# Mutational analysis of a minibinder against diaminopimelate epimerase

## The target and its site

The target is a diaminopimelate epimerase from Actinomycetota, an enzyme of bacterial lysine biosynthesis. Its site consists mainly of loops rich in alanine and proline, together with neighbouring strands. All structures and affinities described here come from computation, and none has been measured.

Target sequence: MRSPFGPCRRSRSGGRSWTGWPRDRAGRTSSGYRGAVSYPILKGHGTENDFVLLPDPDLHLHGELPAERVRALCDRRAGLGGDGVLRVVRARWVEGADPSAEWFMDYRNADGSIAEMCGNGIRVFARYLATEGLVDAAAPVPVATRDGLKTVVFAGGDPEGEISVDMGVPKLLGDTSVSVEEHRWDATGVDMGNPHAVAFVDSLEPAGPVGSLLEEPVFDRELYPSGVNVEFVVPVGPGHVAMRVHERGSGETRSCGTGACAVAVAAALRDGRSPDAGGETVGYDVDLPGGRLHIDWTAEGRIVMTGPAVLVARGESSL

Starting binder, 65 residues: MGELSEEAKEAIKEIGKDPELQEELLRKQYEFVLEARRKGLYKTAAEAIRLTYQFLERAAEAYMQ

Here is the predicted structure of the unmutated complex.
Amino acid sequence: MRSPFGPCRRSRSGGRSWTGWPRDRAGRTSSGYRGAVSYPILKGHGTENDFVLLPDPDLHLHGELPAERVRALCDRRAGLGGDGVLRVVRARWVEGADPSAEWFMDYRNADGSIAEMCGNGIRVFARYLATEGLVDAAAPVPVATRDGLKTVVFAGGDPEGEISVDMGVPKLLGDTSVSVEEHRWDATGVDMGNPHAVAFVDSLEPAGPVGSLLEEPVFDRELYPSGVNVEFVVPVGPGHVAMRVHERGSGETRSCGTGACAVAVAAALRDGRSPDAGGETVGYDVDLPGGRLHIDWTAEGRIVMTGPAVLVARGESSL
Amino acid sequence: MGELSEEAKEAIKEIGKDPELQEELLRKQYEFVLEARRKGLYKTAAEAIRLTYQFLERAAEAYMQ
């Protein structure tokens, strides 16, 4: 095993795509000057929820990955920029990781906090694995996460296809209301592992009643004692809605995967299309500022989210 | 996770403690799903995901016997 004091060059030959990274160049400059140790990175996004990817199969490159380092990597001016970090680790090195998966998604929010799972992040993670030949897109791909095993599926078995993720079972929290300034709407409470309040509105325009969403909407703190994600929704057509979201703790985002799931559930209920009503899968296209997600509420009561994942750049960094 | 029984989850954890069994679990899971695809046993992502859980439940039952 290569010493960690050297460049990431000496990472084990565990990753099949690793041989394309010139490790020695980060430690070498003209005339014996030694620059900082470099390591591979990628930048990608799922519907514009963006991530810095850190290939580190055997945990040789980034140590504990402390919060301040994650913040530095995600800094949009001084770092690489991102809503979070996805470190790519073999599951065998992570105590408690589900042994049904070879790969563990080490996901961190931009503020350095640890999170269990992200529906946009896992699609980007899966795209990376398939593109690097670390998994076969022709079969469902198990991924170990801090929220257990998540299995993803590539459309048509195509490594470039859209990616489907099982988002679990929605829970209905009941009727509620939300407000922005003087404007009030009825809302549907939905839990996707995190809480949502979904309001159907007349317009999403920033100049309209929903406004800029710079400030948190008013919501029922008894129903949501730890806060809530608030979605504002307009119909676009049959089985098709558009949304904006104010995320708890973050503000307005360009894409919230669980938010899109909650929106599809609320839309289905509003349209009388729930799986219980027909015994069939109910599907919605959901437009977000960052792109489109397709949500299936299956006959078995589970939510499957399908969407794109884009790797926009790859290279090395010594940050 | 998802639809696995608590007994299956525990058995899978025990399989994971043995590197040879874990490697076989991963390989057999992959082979099972490819065979199911070849036989036309699923068409949607939801069906494919459900089949992976079914495999894990069966593997757990075999381990416990």

The binder has three helices. Helix 1 touches target P99, helix 2 runs along the target loops P99–E102 and D136–P140, and helix 3 rests on the strands bearing T151, V153 and D166. Each variant is made from, and compared with, the baseline, meaning the best design so far.

## Helix 2 and the start of helix 3

The first variant combines E3Q, Y30D and A45V, and its predicted affinity is much lower. Binder Y30 hydrogen-bonds to target D136 and lies against A139, whereas the short aspartate keeps no stable contact and may be repelled by D136. Binder V45 adds target S164 and V304 to the existing V153 contact, and position 3 only grazes target R302 either way. Losing the tyrosine is the likeliest cause, although it is not isolated.

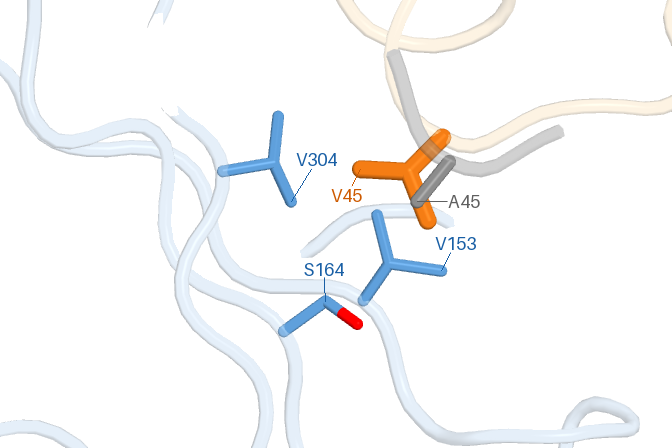
A45V beside target V153, S164 and V304, with the old side chain gray, the new one orange and target residues blue. Here and below, any dashes link polar atoms that lie close in one sampled model; a bond that most other predictions lack is treated as absent in the text.

Q29E, Y42F and A45S together also lower predicted affinity sharply, leaving no reliably modelled complex. In the baseline, binder Q29 hydrogen-bonds to the backbone of target S100, Y42 brushes target A138 and P140, and A45 sits on target V153. Glutamate lacks glutamine's hydrogen-bond donor and serine brings a hydroxyl to a nonpolar contact, so either could contribute.

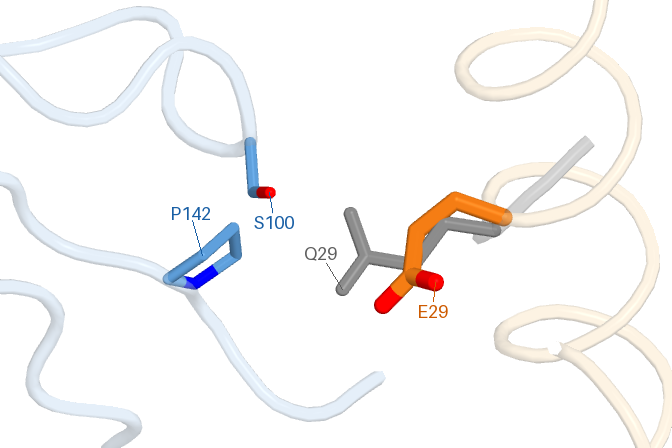
Q29E, overlaid on the baseline pose, with target S100 and P142.

With Q22R and L41E, predicted affinity is higher, and both mutations enter the baseline. Binder Q22 hydrogen-bonds to the backbone of target P99; arginine gives up that bond but stays against the proline and extends to target R92. Position 41 has no lasting contact before or after. The arginine's longer reach is a plausible explanation, but the two mutations are not tested separately.

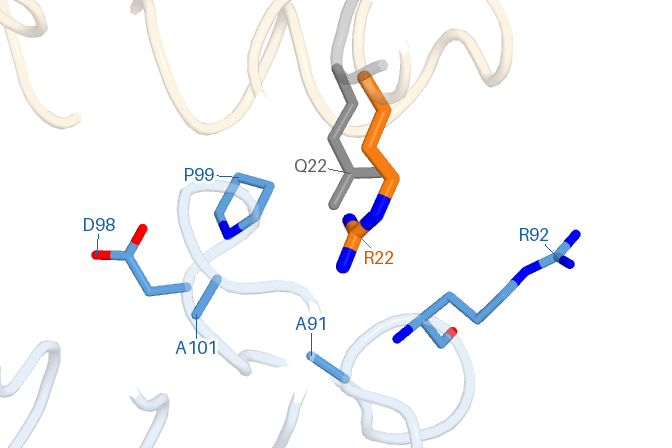
Q22R with target R92, P99 and their neighbours.

## The turn between helices 2 and 3 and its flanks

Y42W alone gives a much lower predicted affinity. The binder's tyrosine only skims target A138 and P140, yet with tryptophan the binder cannot be placed with confidence. The larger ring may not fit the turn as it stands in this baseline.

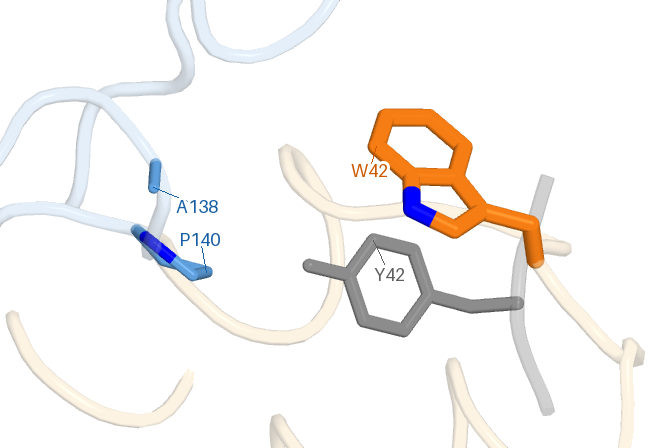
Y42W, overlaid on the baseline pose, with target A138 and P140.

The pair R37S and A46L makes predicted affinity far lower, again without a dependable pose. Binder R37 hydrogen-bonds to the backbone of target A138 and G156, a span that serine is probably too short to bridge. Binder A46 lies just within reach of target T298 and V304, where leucine might cause crowding.

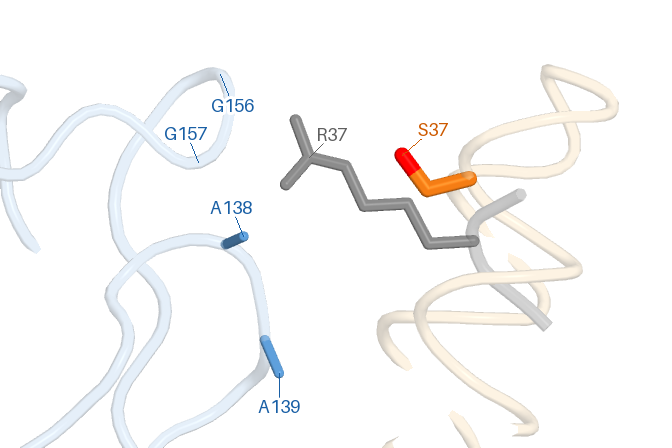
R37S, overlaid on the baseline pose, with target A138, A139, G156 and G157.

## Helix 3 and the turn leading into it

M64R leaves predicted affinity essentially unchanged and is not retained here. Neither side chain engages the target steadily from the far end of helix 3, which probably explains the indifference.

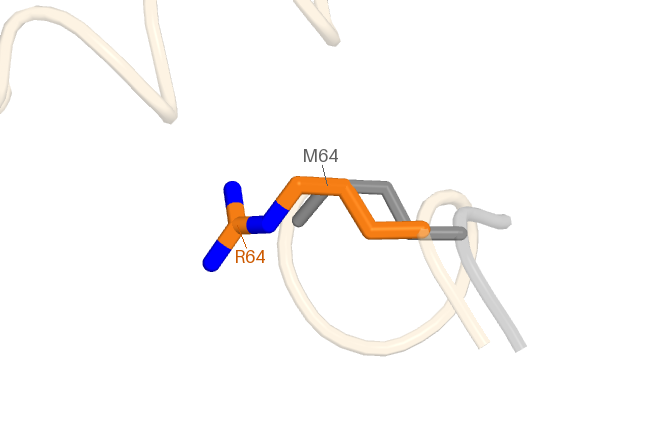
M64R, with no target residue near enough to be drawn.

Under I49Q, predicted affinity is much lower. The binder's isoleucine lies across target T151, V153 and D166. Glutamine keeps the T151 contact and hydrogen-bonds to the backbone of target L149 and T151, but the binder shifts: its R50 loses a salt bridge to target E300, and its T52 leaves target P140. New hydrogen bonds apparently do not make up for the nonpolar packing that seats the helix.

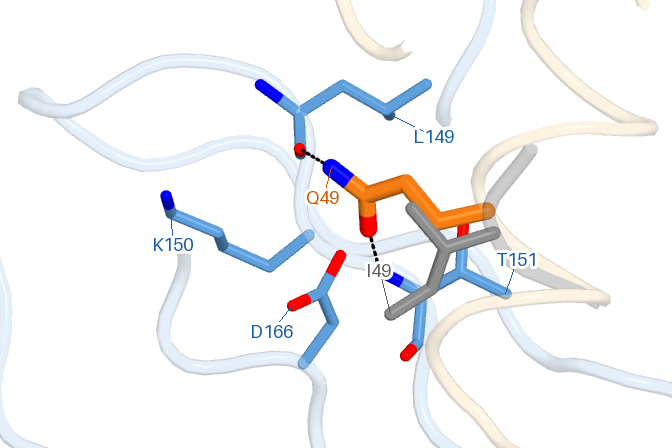
I49Q with target L149, K150, T151 and D166, the old binder overlaid on the new pose.

Combining Y42W, A45P and M64R yields higher predicted affinity, and all three are carried forward. Binder W42 now rests against target P140, which tyrosine only brushed. Binder P45 keeps the contact with target V153 and adds S164, while R64 still makes no steady contact. Since Y42W alone is strongly unfavourable and M64R alone is neutral, the proline probably allows the tryptophan to fit. Proline is often well accommodated at the start of a helix and could stiffen the adjoining turn, though it is never tested alone.

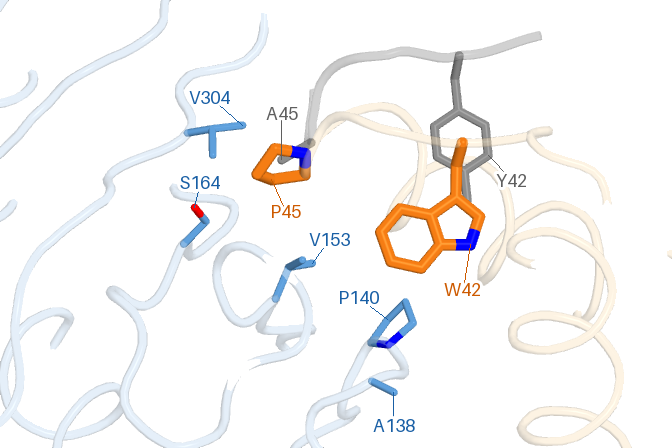
A45P and Y42W with target A138, P140, V153, S164 and V304.

## The amino-terminal ends of helices 2 and 3

R22Q and P45A restore two starting residues, and predicted affinity is far lower. No trustworthy pose remains to compare with the baseline, in which binder R22 meets target R92 and P99, and P45 meets target V153 and S164. The variant again pairs W42 with A45, supporting the idea that tryptophan depends on proline, although removing the arginine may also matter.

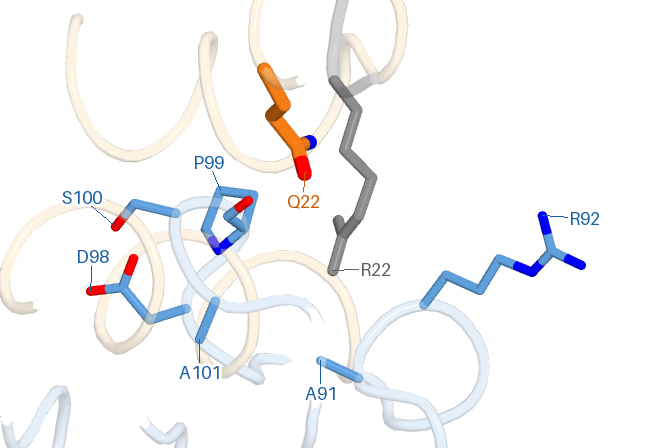
R22Q, overlaid on the baseline pose, with target R92, P99 and nearby residues.

A variant carrying D18G, R22Y and P45F likewise has much lower predicted affinity and no well-defined placement. Aromatic rings replace the binder residues facing target P99 and V153, and phenylalanine may be too bulky for the proline's space. Binder D18 has no stable target contact, but glycine could loosen its loop. These effects cannot be separated.

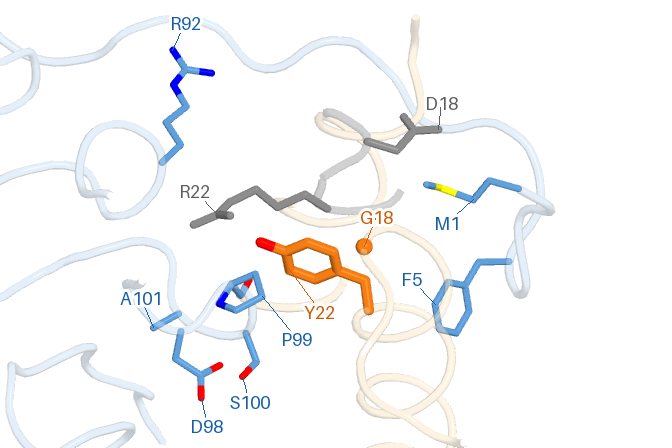
R22Y and D18G, overlaid on the baseline pose, with target residues including F5, R92 and P99.

## Along helices 2 and 3

Predicted affinity is lower with Q29Y and T52H. Binder Q29 bonds to the backbone of target S100, whereas tyrosine bonds to that of target P140 and leans on P142. At binder position 52, light contact with target P140 and T151 gives way to a hydrogen bond with T151 and packing against P142 and L149. The pose moves, however, and binder Y30 loses its hold on target D136. The larger side chains seem to gain their contacts at the expense of established ones.

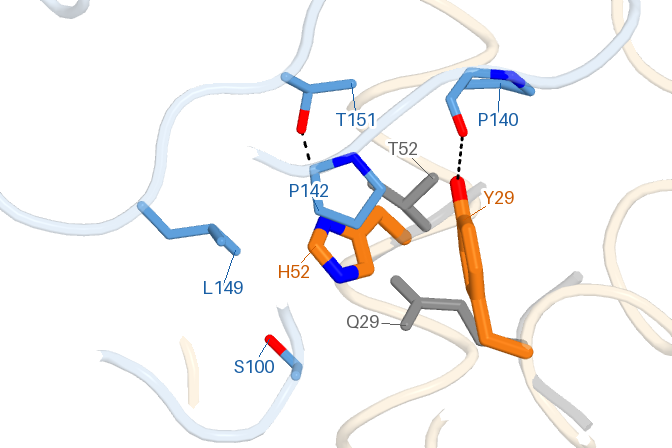
T52H and Q29Y with target S100, P140, P142, L149 and T151.

Y63A makes no appreciable difference to predicted affinity, so the baseline stands. Neither residue contacts the target persistently, which suggests, as with M64R, that this end of helix 3 contributes little.

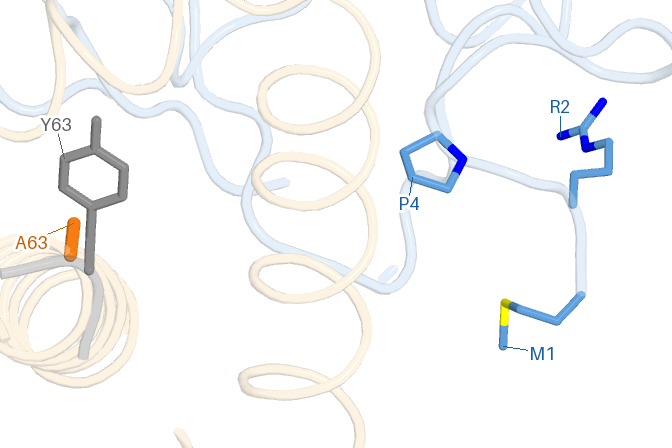
Y63A with target M1, R2 and P4.

The single mutation V33L gives higher predicted affinity and joins the baseline. Both side chains lie against target P140, so no new partner explains the gain. Leucine may fit the proline ring more closely, and it generally favours a helix more than valine does.

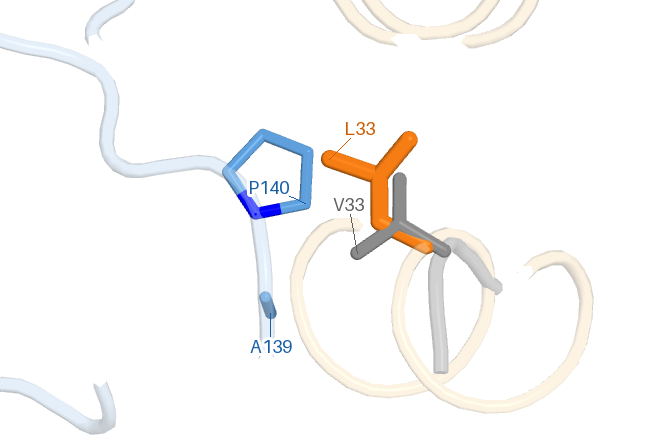
V33L with target A139 and P140.

When R37K is paired with A48S, predicted affinity is much lower. Lysine preserves the charge and the hydrogen bond to the backbone of target A138, but loses the bond to target G156 and the packing against A138. Binder S48 still touches target P140, although it brings a polar group to a nonpolar ring. Arginine's branched head probably bridges the loops in a way lysine cannot, but the serine may share responsibility.

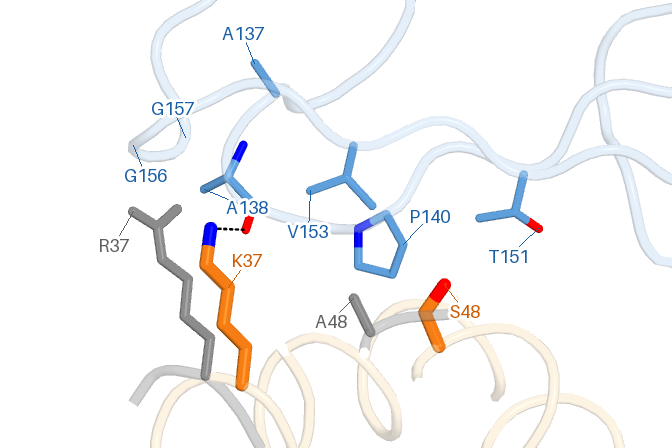
R37K and A48S with target residues including A138, P140, V153 and G156.

## The interface as a whole

The best design carries Q22R, V33L, L41E, Y42W, A45P and M64R. Its predicted affinity is far higher than that of the starting binder, and its interface is modelled with confidence.

Final sequence: MGELSEEAKEAIKEIGKDPELREELLRKQYEFLLEARRKGEWKTPAEAIRLTYQFLERAAEAYRQ

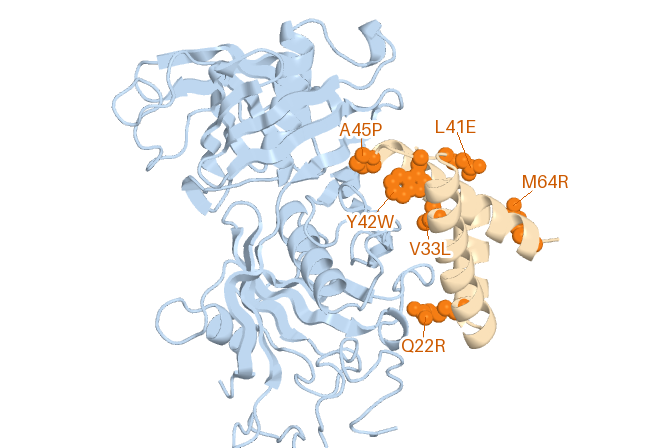
The final complex, with the target pale blue, the binder pale orange and side chains that differ from the start as orange spheres.

The predictions favour nonpolar packing around target P140 and the adjacent strands. On the binder, this means leucine at 33, isoleucine rather than glutamine at 49, probably alanine at 48, and tryptophan at 42 provided that proline occupies 45.

Around this patch, they favour keeping the polar anchors of helix 2, although each is tested only in combination: Q29 to the backbone of target S100, Y30 to target D136, and R37 to the backbone of target A138 and G156. The long side chain of binder R22 appears to suit the edge at target R92 and P99, while binder positions 63 and 64 tolerate the changes tried. The predictions argue against shortening the anchors, making the nonpolar contacts polar, or adding contacts that pull the binder out of its pose.